The target was a rhodanese domain-containing protein from Peronosporaceae, possibly a single domain of it: MPTPEELLAVERISAEDLAAALRSDAEHPVVVDVRNEDYELLGHIVDAEHLPSATFKEDADVDALVAKFGSKQNIVFHCGHSNTRGPTCALRFIERAEAAGVKTHVRVLAGGFADFAEKFSGSTDLVTPPSKPTDAE

The starting design was a minibinder of 70 residues: SKRKRRIHRLLRAIKEFFNDIIRHIEKDKRILKKMKSKKKRKYTKEYIEDNQRLLKYIQDLYRKVAAELN

In silico complex, binder last:
């Protein structure tokens, strides 16, 4: 588990800046969503890679992800609020990328999906709603 | 001094992180009061619990960094 200092220090990107990047004609960041069933239950960022946080436990599994995404310039990790699980997975990816000599720009979505959805859930180009009827009544 | 200014900047950053985590907990508690879905309530409770544990670590970090002023 990372130290609190490491969790604090991981570079963040704001919800607004991520939204702008996802709407840009330039190459989009790879968005990695490390939530569990809440990915489906609460909705998710359009085209996000759903890689539950347990995927980042073993070095071999993270090395495979580095090989898969290591050519991308920008990778953004997030969870519900991005205070713990998101930064933890980002740090694991950074560690293995450095070991492999792979250079990517890794950031964490400030406020996580909770904040992003509050700001952008009405924008279907950014947020995929839950795949099943919600209890939003 | 440069060292003291650096320490004060770090203490401010730690306090800001602490306050962000507090806001997330309070927001999740309000959401939880209105939330009916058993599955969604489970995840909201987990968010609160994880953040409460993180606050303890952040408080410890603050104390350690503040001790460097002496």

The binder's two helices lay across three regions of the target. At the centre, a target loop presented Gly80, His81 and Asn83 to the binder's His24, Asp28, Tyr47 and Asn51. On one side, a helical stretch bearing target Glu37, Asp38, Leu41 and Leu42 met the early turns of the binder's second helix. On the other, target Pro4, Glu5 and Leu8 met largely hydrophobic side chains.

All structures and binding effects described here were predicted by computation, and none is an experimental observation.

## Variant 1: Lys40Ala and Tyr47Phe

Lys40Ala and Tyr47Phe, both in the second helix, were predicted to impair binding severely relative to the starting design. Binder Lys40 had rested against target Leu41 and Leu42, while Tyr47 had hydrogen-bonded to target Asp38. The variant could not be placed reliably on the target. Alanine lacks lysine's long hydrocarbon stem and phenylalanine lacks tyrosine's hydroxyl, so either loss could have mattered.

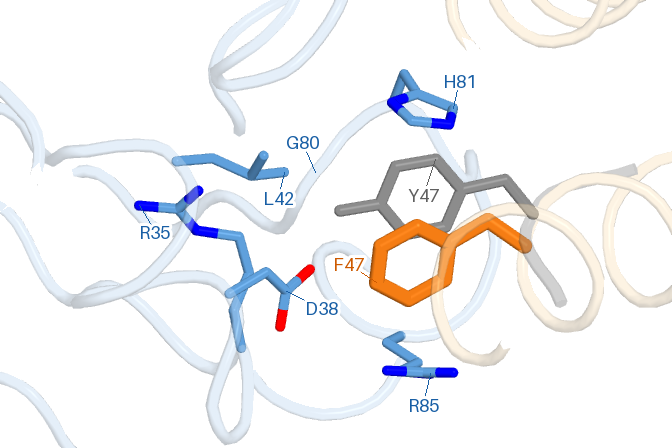
Tyr47Phe near target Asp38, Gly80 and His81, with the old side chain in gray, the new one in orange and target residues in blue. Only one of the repeated predictions is pictured each time, with dashes for its possible hydrogen bonds; some don't hold up in repeat predictions, and the text doesn't count them.

## Variant 2: Lys40Asp and Tyr47Phe

Pairing Lys40Asp with Tyr47Phe was expected to reduce affinity greatly. No dependable complex emerged. The hydroxyl that had bonded to target Asp38 was again missing, and a short, charged aspartate probably suited the target's leucines poorly. The shared Tyr47Phe came under suspicion, but was never tested alone.

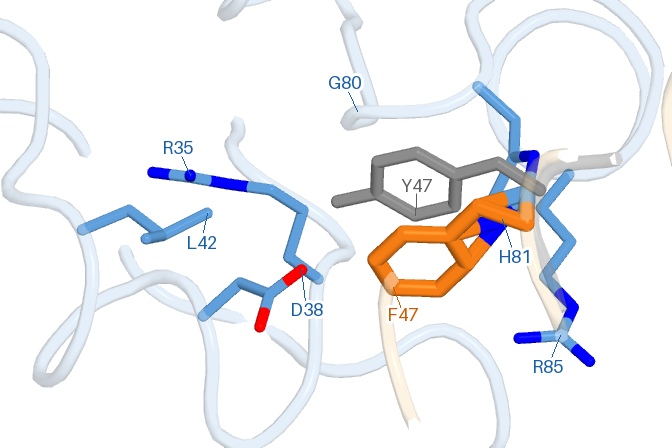
Tyr47Phe among target Asp38, Leu42, Gly80 and His81.

## Variant 3: His24Tyr

In the first helix, His24Tyr was predicted to impair binding sharply. The histidine had lain against target His81 and hydrogen-bonded to target Asn83. With tyrosine the binding geometry became uncertain, perhaps because the longer side chain could not fit beside the loop while preserving that bond.

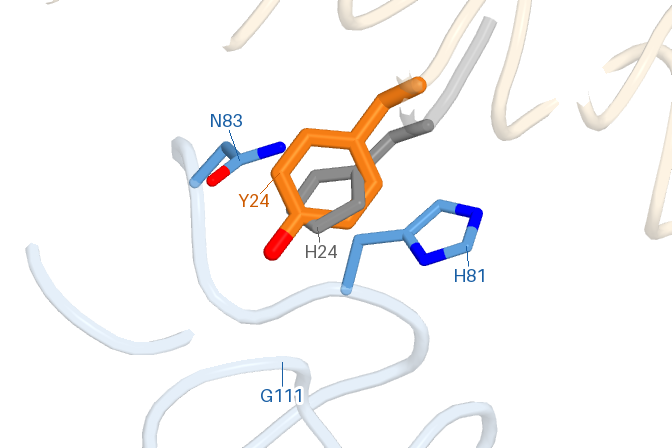
His24Tyr beside target His81 and Asn83.

## Variant 4: Asp50Glu

Asp50Glu, in the second helix, was predicted to improve binding greatly. Aspartate had only grazed target Arg85, whereas glutamate formed a salt bridge with it and also contacted target Thr84. Since the charge was unchanged, the gain most likely came from the reach of one extra methylene group. This variant replaced the start as the working design.

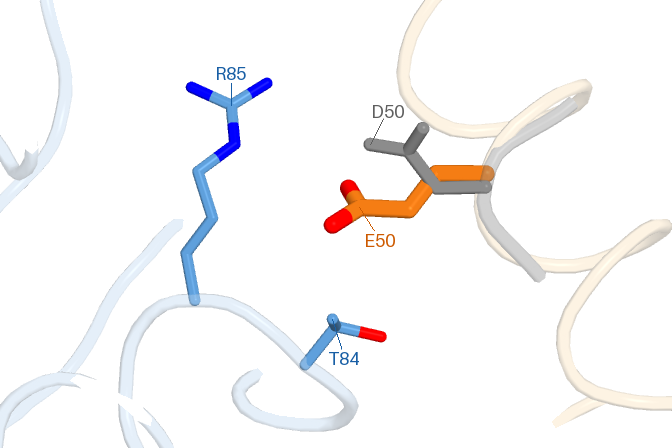
Asp50Glu beside target Thr84 and Arg85.

## Variant 5: Asp28Tyr

The first-helix substitution Asp28Tyr was expected to reduce affinity far below that of the working design. Binder Asp28 had both touched and hydrogen-bonded to target His81. Exchanging its compact carboxylate for a bulky ring plausibly disrupted this pairing, although the variant's placement was too uncertain to show how.

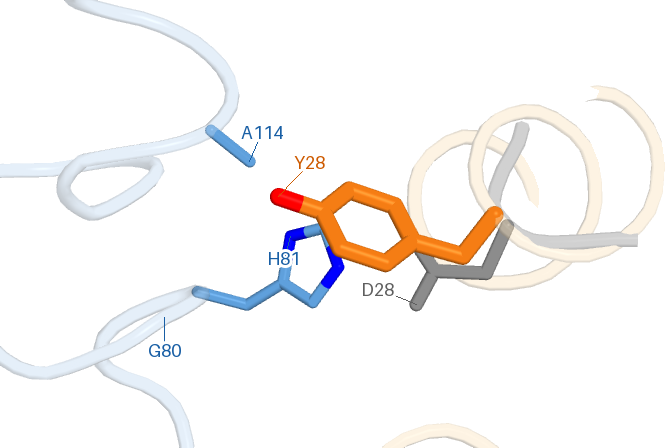
Asp28Tyr, overlaid on the working design's pose, near target Gly80, His81 and Ala114.

## Variant 6: Lys27Met and Lys39Ile

Together, Lys27Met and Lys39Ile were predicted to impair binding severely. Binder Lys27, in the first helix, had formed salt bridges with target Asp115 and Glu118, and Lys39, in the second, had leaned on target Leu41. No reliable arrangement was found. Neutral methionine cannot form salt bridges, but the branched isoleucine may also have contributed.

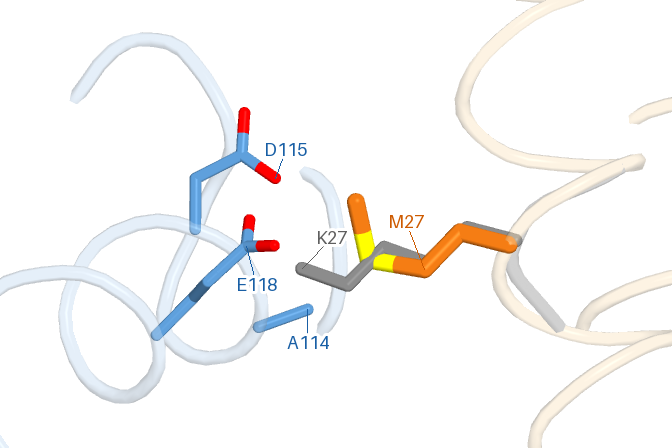
Lys27Met, overlaid on the working design's pose, near target Asp115 and Glu118.

## Variant 7: Tyr43Gly

Tyr43Gly was expected to reduce affinity steeply. From the second helix, the tyrosine had covered target Asn36, Glu37, Asp38 and Leu41, and without it the binder had no well-defined position. Glycine removed that broad surface and may also have loosened the helix.

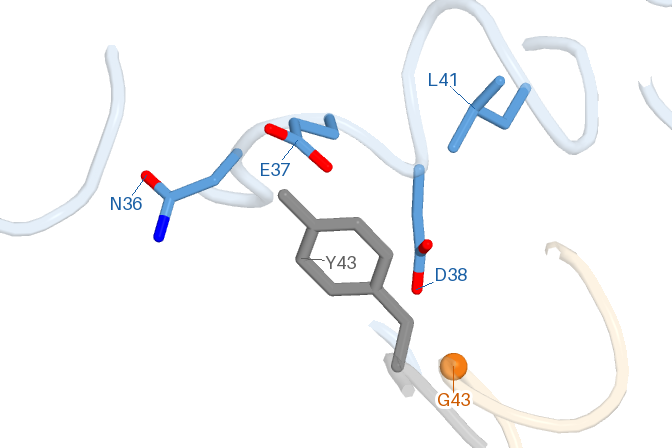
Tyr43Gly opposite target Asn36, Glu37, Asp38 and Leu41.

## Variant 8: Lys27Tyr and Ile58Val

Combining Lys27Tyr with Ile58Val was predicted to impair binding greatly. The pair gave no trustworthy complex. Binder Ile58, in the second helix, had only brushed target Pro4, while Lys27 had paired with target Asp115 and Glu118. Loss of positive charge could explain both variants at position 27, though neither isolated it.

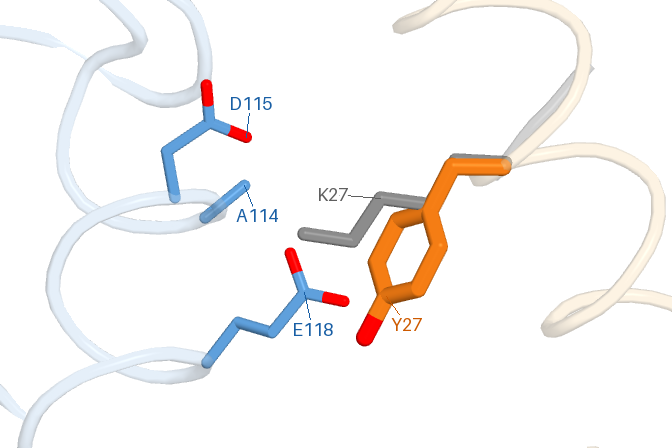
Lys27Tyr, superimposed on the working design's pose, near target Asp115 and Glu118.

## Variant 9: Lys40Ile and Tyr43Asn

Lys40Ile with Tyr43Asn was expected to reduce affinity. Binder Ile40 kept contact with target Leu41 but not Leu42, and Asn43 merely skimmed target Glu37 and Asp38. The binder's unchanged Tyr47 also lost its packing against target Gly80 and His81, suggesting that neighbouring turns of this helix helped seat one another.

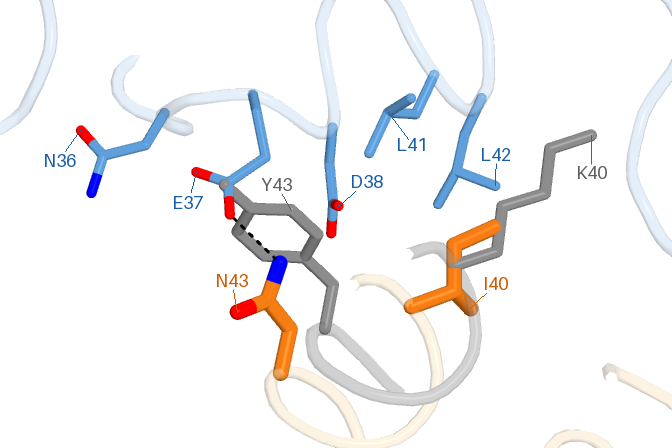
Tyr43Asn and Lys40Ile facing target Glu37, Asp38, Leu41 and Leu42.

## Variant 10: Ala13Gly and Glu50Ser

The substitutions Ala13Gly and Glu50Ser were predicted to impair binding severely. The binder's location became uncertain. Serine had neither the length nor the charge to replace the salt bridge to target Arg85. Binder Ala13 had scarcely met target Leu8, but glycine there could have destabilized the first helix.

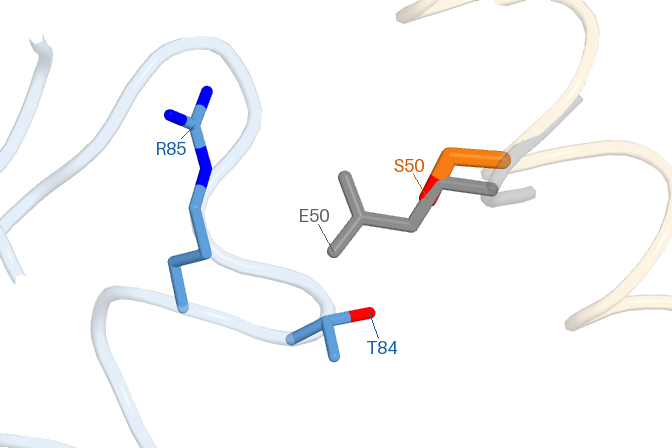
Glu50Ser beside target Thr84 and Arg85.

## Variant 11: Glu50Lys

On its own, Glu50Lys was expected to reduce affinity greatly. No convincing complex was obtained, but reversing the charge presumably turned attraction to target Arg85 into repulsion. Alongside the aspartate comparison, this suggested that position 50 needed both negative charge and sufficient reach.

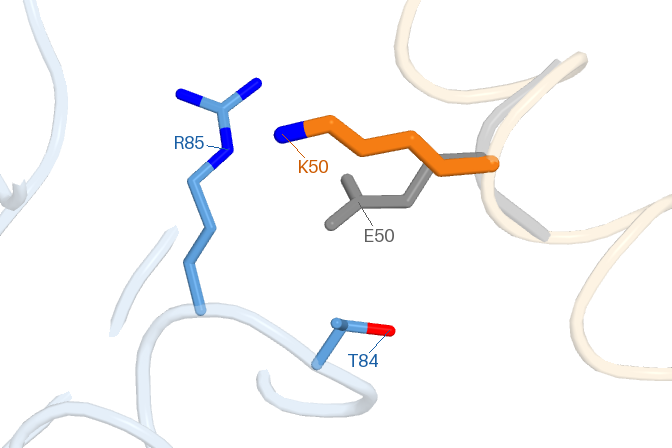
Glu50Lys, overlaid on the working design's pose, near target Thr84 and Arg85.

## Variant 12: Tyr47Glu and Leu61Phe

Tyr47Glu and Leu61Phe, both in the second helix, were predicted to impair binding sharply. Where tyrosine had hydrogen-bonded to target Asp38, glutamate brought a like charge close, a probable source of repulsion. Binder Phe61 touched target Pro4 but lacked leucine's contact with Glu5. The whole binder shifted: its Lys40 left target Leu41 and Leu42, and its Tyr43 left target Glu37. New contacts, including a hydrogen bond from binder Thr44 to target Asp38, apparently did not compensate.

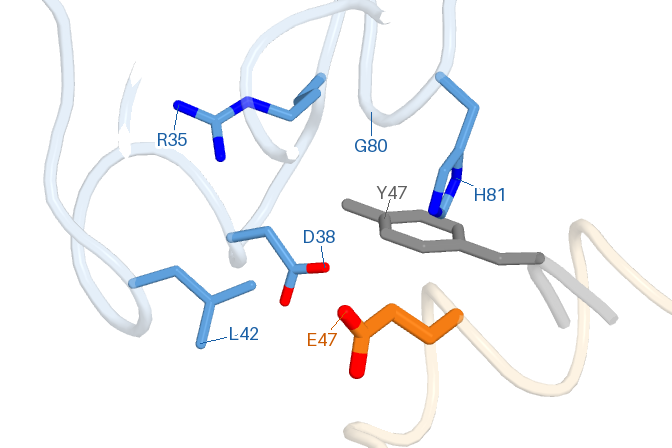
Tyr47Glu near target Asp38, Gly80 and His81.

## Variant 13: Lys4Leu and Ala13Glu

In the first helix, Lys4Leu and Ala13Glu were together expected to enhance affinity. Their own contacts did not explain why, since position 4 had no persistent partner and position 13 still only brushed target Leu8. Elsewhere, binder Leu10, Phe17 and Tyr47 gained packing against target Glu5, Leu7 and Asp38, respectively, while binder Lys27, Lys40 and Glu50 lost contact with target Asp115, Leu41 and Thr84. Both substitutions entered the working design.

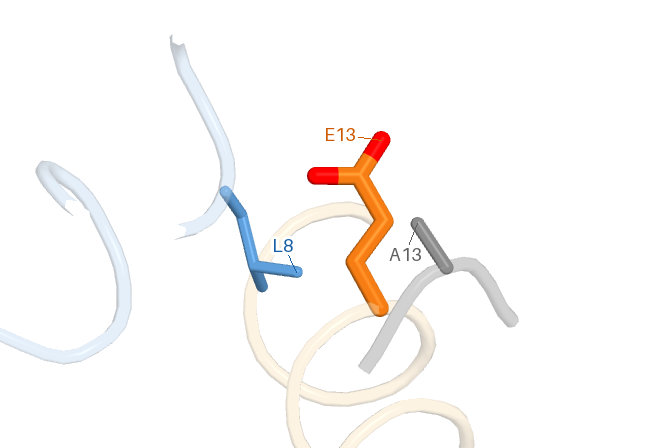
Ala13Glu near target Leu8.

## Variant 14: His24Asn and Leu61Phe

His24Asn combined with Leu61Phe was predicted to improve binding. Asparagine preserved histidine's contact with target His81 and its hydrogen bond to target Asn83. Binder Leu61 had by now touched only target Pro4, whereas the broader phenylalanine spread across Thr3, Pro4 and Glu5, a possible source of the gain. Both substitutions were carried forward.

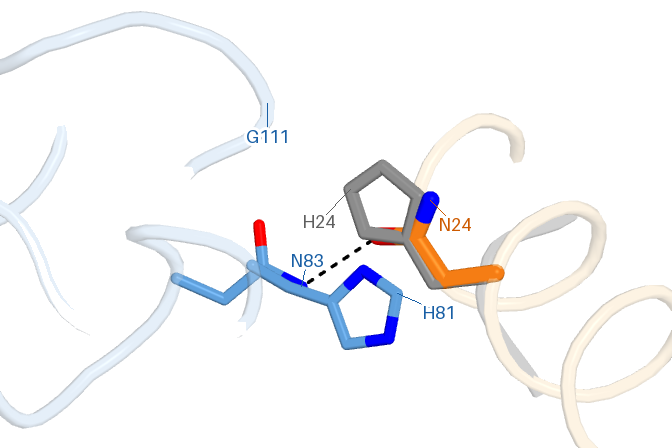
His24Asn beside target His81 and Asn83.

## Variant 15: Ile14Ala and Asn24His

Ile14Ala, accompanied by the reversion Asn24His, was expected to reduce affinity. Local contacts offered little explanation: position 24 kept its partners, and position 14 stayed at the fringe of target Leu8. Farther away, binder Phe61 lost target Glu5 and binder Tyr62 gained target Pro4, so the smaller alanine may have altered how the helices sat together.

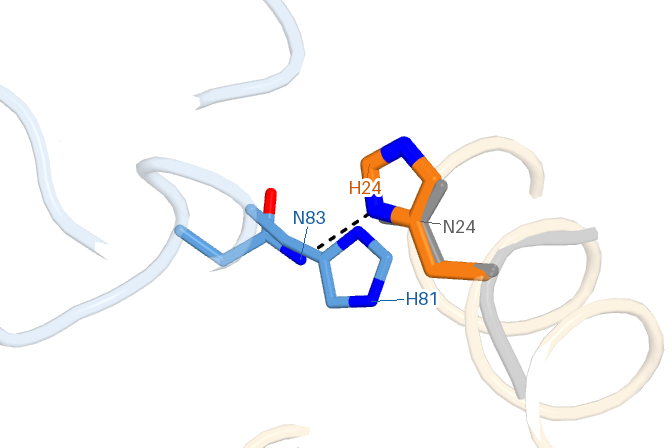
Asn24His next to target His81 and Asn83.

## Variant 16: Asp20Thr and Asn24His

Asp20Thr with Asn24His was predicted to leave binding essentially unchanged, and the working design was retained. Position 20, in the first helix, made no lasting target contact in either form, and histidine reproduced asparagine's interactions. Unless the two effects cancelled, histidine and asparagine were roughly interchangeable here. That would point to Leu61Phe in variant 14 and Ile14Ala in variant 15, although neither was isolated.

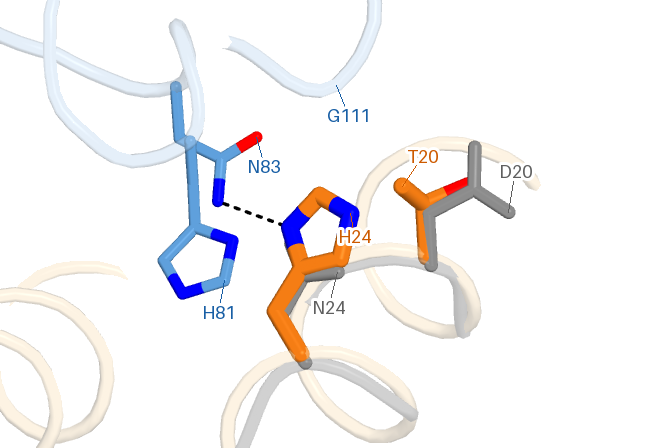
Asn24His and Asp20Thr with target His81, Asn83 and Gly111.

## The final design and the target's preferences

Variant 14 was the best overall. Its accumulated substitutions, Lys4Leu, Ala13Glu, His24Asn, Asp50Glu and Leu61Phe, were predicted to improve binding greatly over the start, and its interface was modelled with confidence.

Its sequence was: SKRLRRIHRLLREIKEFFNDIIRNIEKDKRILKKMKSKKKRKYTKEYIEENQRLLKYIQDFYRKVAAELN

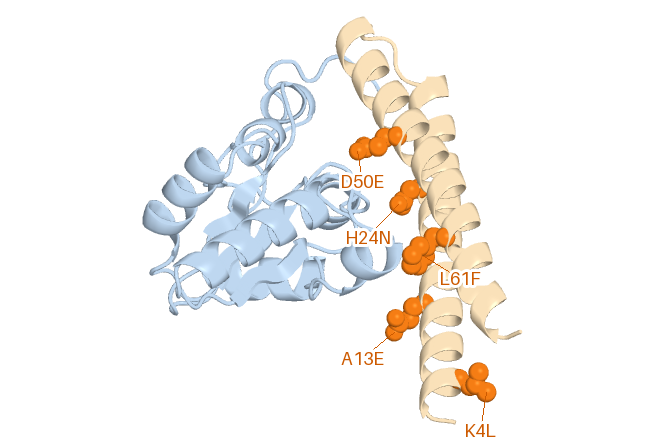
The final complex, with the target in pale blue, the binder in pale orange and side chains that differ from the start as orange spheres.

At the centre of the site, the predictions favored polar side chains of the appropriate length. The clearest case was glutamate at binder position 50, reaching target Arg85. Asparagine or histidine at 24 and aspartate at 28 suited the target's His81 and Asn83 loop, supported by binder Asn51, which was never varied.

On the flanks, the favored designs kept tyrosines at 43 and 47 around target Asp38, lysines at 39 and 40 against target Leu41 and Leu42, and lysine at 27 opposite target Glu118. Binder Phe17, Tyr57 and Phe61 laid aromatic surfaces over the target's N-terminal region. Most of these preferences rested on paired substitutions or on contacts alone, and were correspondingly less certain.

The predictions disfavored tyrosine at 24 or 28, removal of the side chain at 43, and positive charge at 50. Paired substitutions also argued against placing a carboxylate at 47 or giving up the positive charge at 27.